Student: The target is the bacterial NADH-quinone oxidoreductase subunit NuoE: MTCACEIQDIMEKVLANHTAAQKDNLIPILQETQEALGYLPPEAMEKIASFLGISPGVVLGVATFYAQFKRVPSGKMKVTVCRGTACHVRGGARILKEVERRLSIKPGETTEDMEYSLETVACIGACALAPNITINNDVHGQMTTKKVGEIFSDRTRESD

The starting minibinder is: SLSDKYVIYAESAEFKDPKGEKRALLNIYLKDKDGNYYLASILFLYDDGKWEVIGAKEEKLPQ

A model of the two together, with the target as the first chain:
């Protein structure tokens, strides 16, 4: 998606906003980097580490602890599976497992072809339609494993 | 388990969280008998003159 030369140019712009190379700026710099690139690739984190005079492992550790930071790019289609109580009691866990299987990813991941990202949330706000998923802003209620297969029919099931 | 790994390096750094509060990270690098590397990270909050652990994670590092 984003090549190394694009990352270099973008990081030069982000780091230029921080004339003092101080460790107190680590999280602001990570936030600006993610805003500019959409995620935190290893190349960008290495440049941040070099700029601040700290190890890349420190940058990685901080990026890992704060959930707002994404280390993989987001997919074109954002799939969100509801894990709320209403969805859970109506089979939401089965729906999540089927989406994971169909897309071959876990929550927090993006497919290799960059078409889908998967995440979970505690409540989509449509509990009357449980179990729910969203794809971008479109709510799909009363989900079944059959509906998962229909919605993601463009994906080959490798385990079957 | 941790009993099958040994420490090869450790480092720490202080930083500020998004609200400007003092934090510290302790990174402990580990190696197992098979040559795999791991990073164990411990996050600290500074409160009332003391460092308190608020999180810990371990991640297997790529070769």

Where do they meet?

Tutor: The binder lays a four-stranded sheet against the target's helical residues D24, I27, G57, V58, L60, G61, V62, T64 and F65, and its loop residues S55, Y66 and R71. All structures and effects here come from computer prediction, with nothing measured in a lab.

Student: Take the binder substitutions E11M and L39M together. On strand 1, E11 hydrogen-bonds to target S55 and rests against V58; on strand 3, L39 contacts target L60.

Tutor: Predicted binding is far weaker, with no reliable placement of the binder. Methionine cannot match glutamate's hydrogen bonding and is more flexible than leucine, so either change could be responsible.

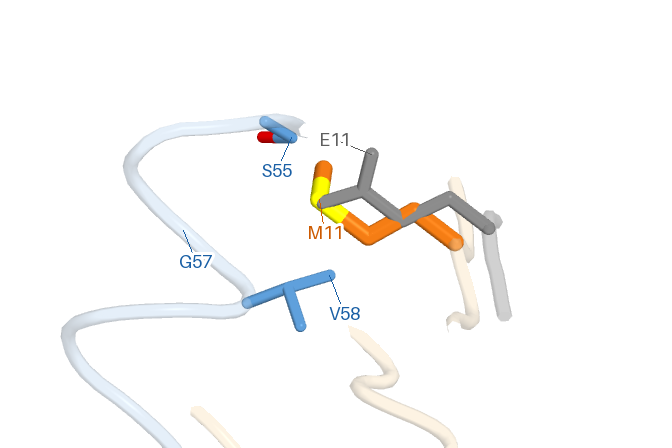
E11M, with the old side chain in gray, the new one in orange, and target S55, G57 and V58 in blue. Dashes in these pictures mark polar contacts in a single prediction; the description keeps to bonds found in a majority of the models.

Student: What about E11D alone, shortening that same glutamate?

Tutor: The modelled interaction gets weaker. Aspartate still hydrogen-bonds to target S55 but no longer reaches V58, which suggests that length matters as well as the acidic group.

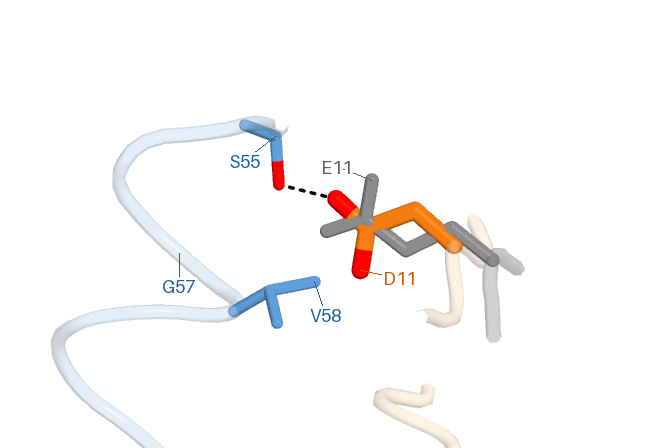
E11D beside target S55, G57 and V58.

Student: The next mutant pairs L43K with E59K. L43, on strand 3, leans on target F65, and E59, on strand 4, forms a salt bridge with target R71.

Tutor: This is predicted to be very harmful, and the complex becomes uncertain. One lysine would bring charge to an aromatic surface and the other would face a positive arginine; both are plausible costs.

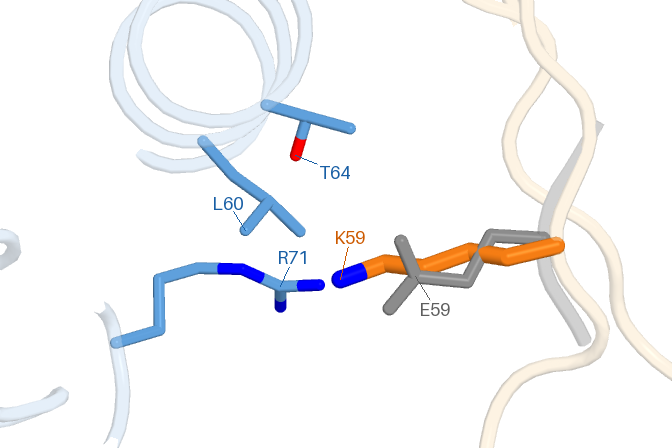
E59K overlaid on the parent's pose, with target L60, T64 and R71.

Student: And Y29R with K57R? Strand 2's Y29 grazes target S55 and G57. Strand 4's K57 lies against target T64 and F65, hydrogen-bonding to the T64 backbone.

Tutor: The modelled interaction gets much weaker, leaving no trustworthy contacts to inspect. Arginine's broad tip may fit poorly where lysine sits, or losing the tyrosine may disturb the sheet.

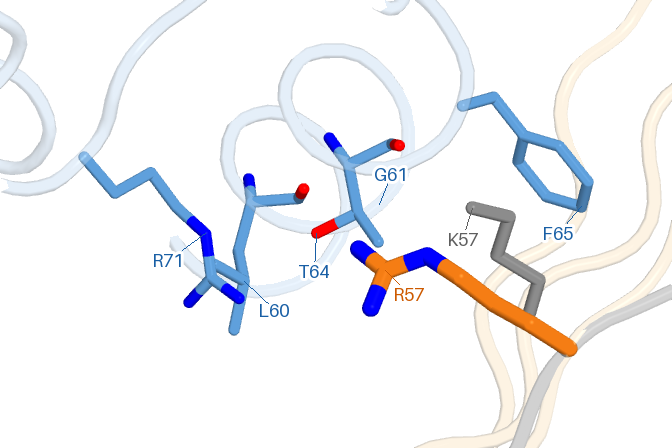
K57R overlaid on the parent's pose, near target T64, F65 and R71.

Student: How about P18I with I42M? The loop residue P18 nestles against target I27 and Y66, while I42, on strand 3, only brushes target F65.

Tutor: Predicted binding drops sharply, and no convincing arrangement emerges. Proline's ring may hold the loop in shape, though the methionine could also contribute. The starting design remains the parent.

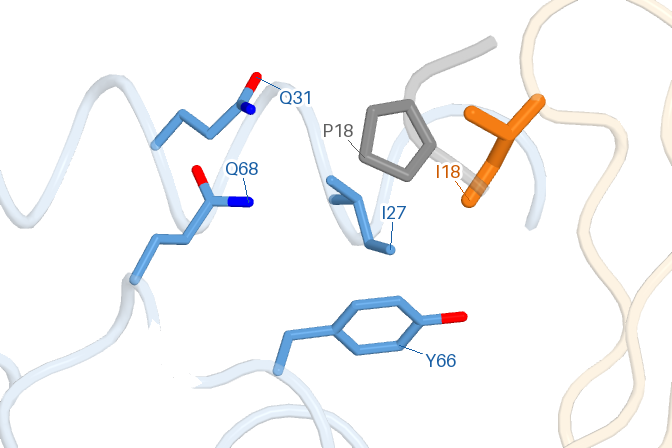
P18I overlaid on the parent's pose, with target I27, Y66 and Q68.

Student: What does Y46E do? That strand 3 tyrosine has no lasting contact with the target.

Tutor: It is predicted to be helpful, and this mutant becomes the parent. The glutamate makes no lasting contact either, so the contacts don't explain the gain.

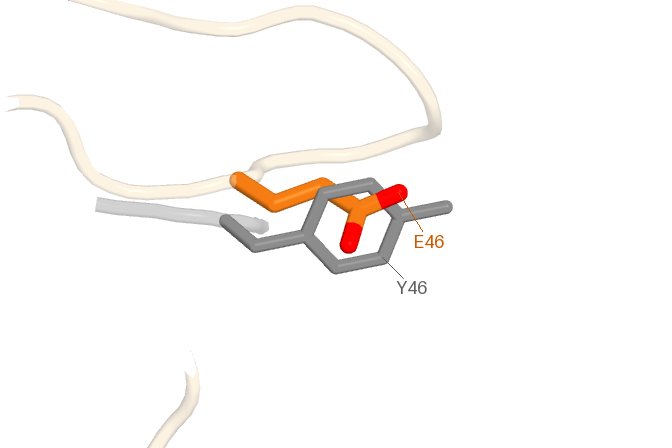
Y46E, with no target residue close enough to draw.

Student: Now P18V with R23L, replacing the proline against target I27 and Y66, and a strand 2 arginine that skims target Y66.

Tutor: Predicted binding is much weaker, and the binder's position is unclear. Both mutants lacking the proline fare badly, which hints at a need for its rigidity, but each carries another substitution.

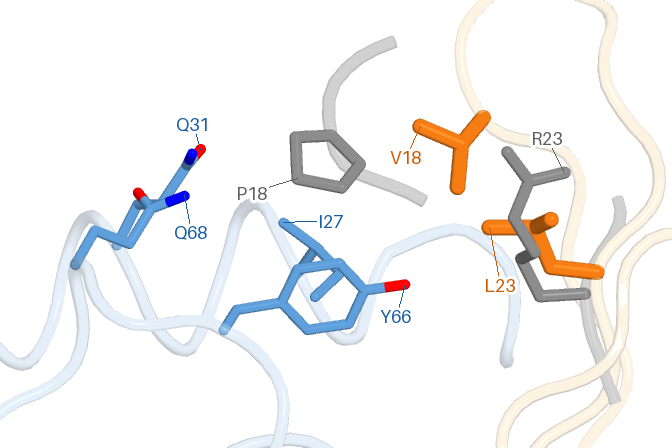
P18V and R23L overlaid on the parent's pose, near target I27 and Y66.

Student: What of L39V with S41I, both on strand 3? L39 touches target L60, and S41 touches target F65.

Tutor: The pair is predicted to be harmless, with no real gain, so the parent stays. V39 falls short of target L60, while I41 settles on target G61 and T64. Binder L43 gains target Y66 and binder K57 gains hydrogen bonds to the target backbone, but binder L25 leaves F65. Gains and losses may cancel.

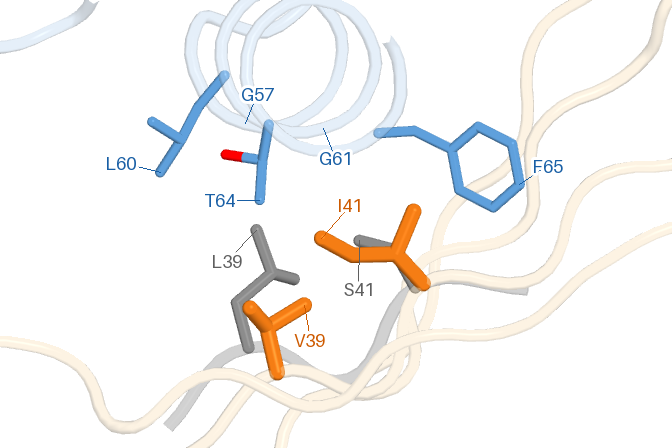
S41I and L39V with target L60, G61, T64 and F65.

Student: Suppose we combine S41T and E59I, changing the serine against target F65 and the glutamate paired with target R71.

Tutor: The modelled interaction gets stronger, and both substitutions are carried forward. T41 sits on target G61, and I59 covers target L60 and T64. Binder F15 and L43 gain contact with target I27 and Y66 respectively, while binder L25 and K57 lose some packing. The salt bridge is evidently dispensable here. Nonpolar contact may repay its loss, and both new residues suit a strand, but neither can be credited alone.

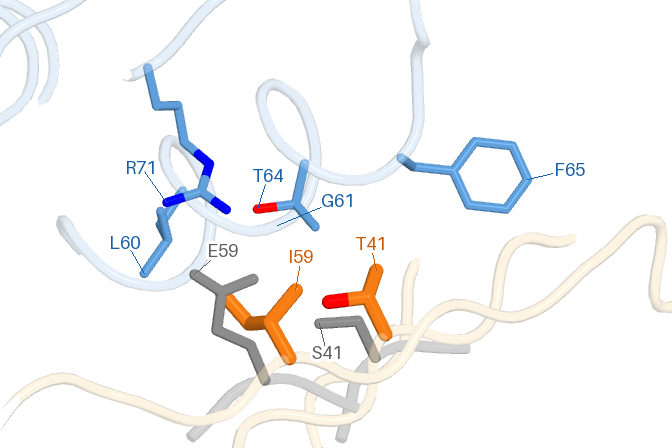
E59I and S41T with target L60, G61, T64, F65 and R71.

Student: Next come A10T and R23A. A10, on strand 1, makes no persistent target contact, and R23 is at the fringe of target Y66.

Tutor: Predicted binding is stronger, making this the new parent. Neither new residue keeps contact with the target, but binder I54, on strand 4, now meets target F65. The effect may be indirect, perhaps through threonine's liking for strands or the removal of a bulky arginine.

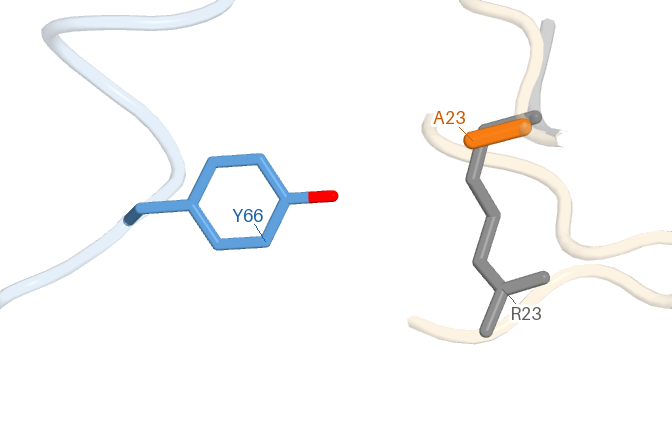
R23A near target Y66.

Student: And D17L? This strand 1 aspartate only lightly touches target I27 and Y66.

Tutor: That is predicted to be harmful. Leucine's contact is just as faint, while binder F15 and P18 lose target Y66, and binder I54 loses target F65. Aspartate may help shape the adjoining loop and so position its neighbours.

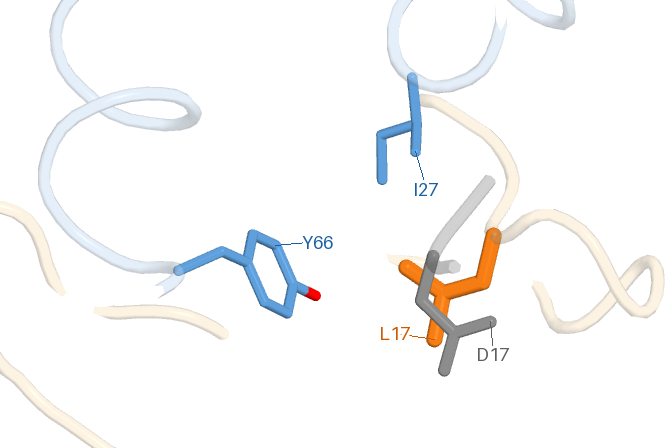
D17L beside target I27 and Y66.

Student: What happens with L43K by itself? In this parent, L43 lies against both target F65 and Y66.

Tutor: The modelled interaction gets weaker. Lysine keeps both contacts and even hydrogen-bonds to target Y66, but binder I54 comes away from F65. The new bond probably fails to repay the cost of putting charge against those rings.

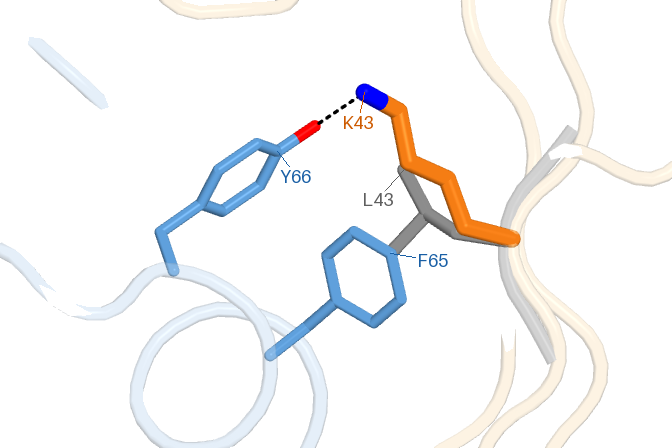
L43K against target F65 and Y66.

Student: And L43V, at the same spot by the two rings?

Tutor: Predicted binding is about the same, and the parent is kept. Valine holds target F65 and gives up Y66. Considered alongside lysine, this suggests that nonpolar character matters more here than reach.

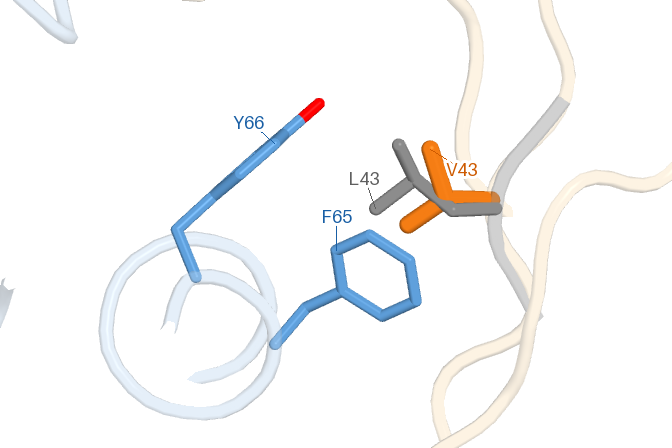
L43V with target F65 and Y66.

Student: Consider F15Y with K16N on strand 1. F15 fits against target I27, V62 and Y66, and K16 rests on target D24.

Tutor: Together they are predicted to be harmful. Y15 keeps the ring's contacts and adds a hydrogen bond to target Y66, and N16 still touches target D24, but binder K57 loses target F65. The hydroxyl may suit this greasy patch poorly, or the positive charge near D24 may be missed.

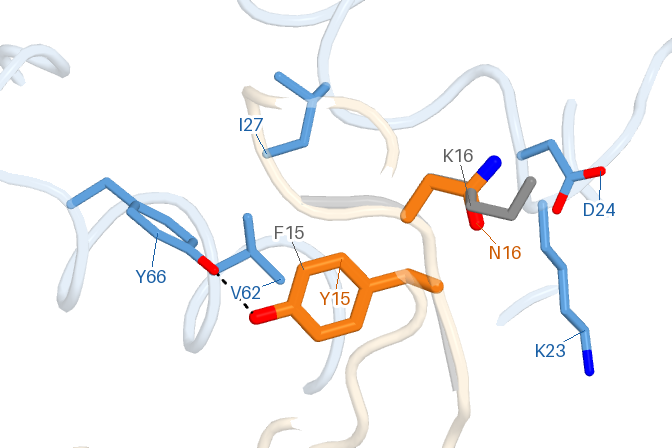
F15Y and K16N with target D24, I27, V62 and Y66.

Student: How does L39N fare, replacing the leucine against target L60?

Tutor: Predicted binding is far weaker. Asparagine makes no stable target contact. Valine also loses that contact without an overall cost, though alongside S41I, so the trouble may be asparagine's polarity or its poor fit to a strand.

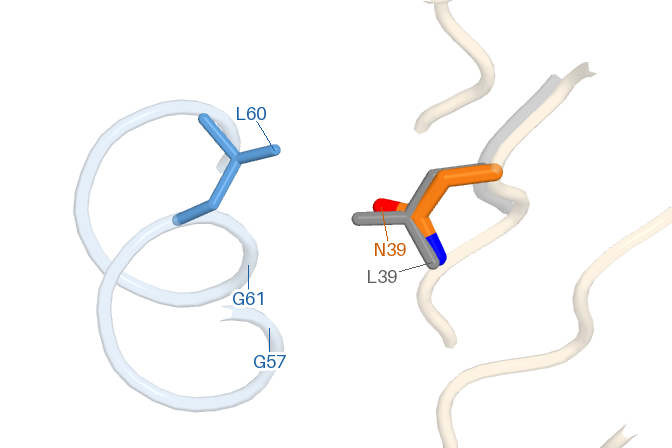
L39N near target G57, L60 and G61.

Student: What about L61F, at a binder loop position that just grazes target L60?

Tutor: It is predicted to be harmless but no better, and is not kept. The ring does rest on target L60, so extra contact at this edge seems to add little.

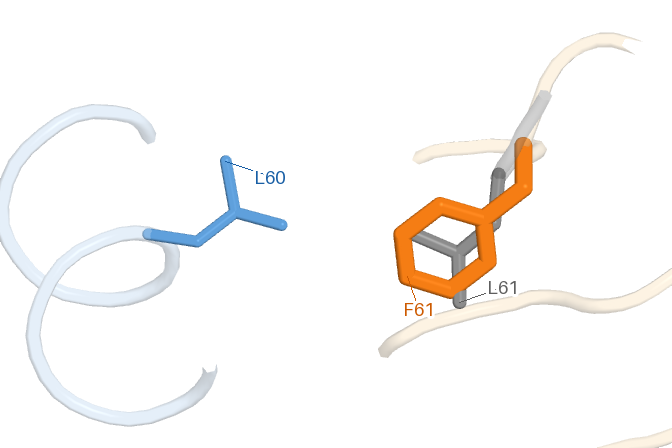
L61F beside target L60.

Student: Which design comes out best overall?

Tutor: The one carrying A10T, R23A, S41T, Y46E and E59I. Its predicted binding is far stronger than the starting design's, and its interface is modelled with confidence.

Its sequence is: SLSDKYVIYTESAEFKDPKGEKAALLNIYLKDKDGNYYLATILFLEDDGKWEVIGAKEIKLPQ

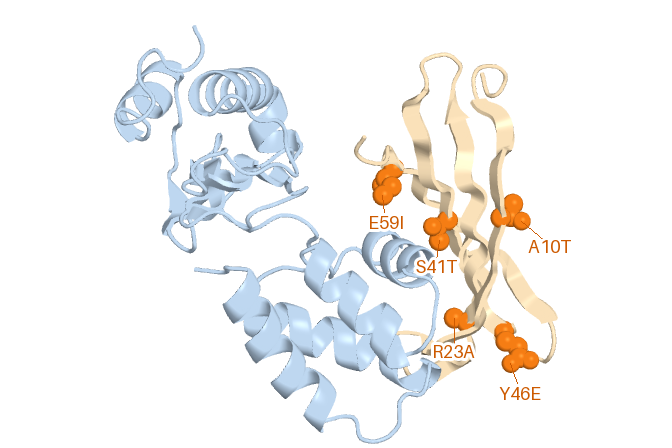
The final complex, with the target in pale blue, the binder in pale orange, and side chains that differ from the start as orange spheres.

Student: So what does this target want from a binder?

Tutor: The predictions favor a largely nonpolar face across its helices. Binder F15 and P18 supply rings against target I27 and Y66, and binder A13 and L25 cover target V58. Binder L39 and I59 place aliphatic side chains on target L60, with T41 over target G61. Target F65 is met by binder I54, K57 and a nonpolar residue at 43, either leucine or valine.

Polar groups serve particular spots: binder E11 hydrogen-bonds to target S55, binder N27 to the target G57 backbone, and binder K16 lies by target D24. A salt bridge to target R71 appears optional, and positions outside the interface can matter too.

The predictions argue against shortening binder E11, putting leucine at 17, asparagine at 39 or lysine at 43. Less certainly, since the substitutions come in pairs, they discourage replacing binder P18 or disturbing F15 and K16. An added hydrogen bond or contact does not by itself make predicted binding stronger.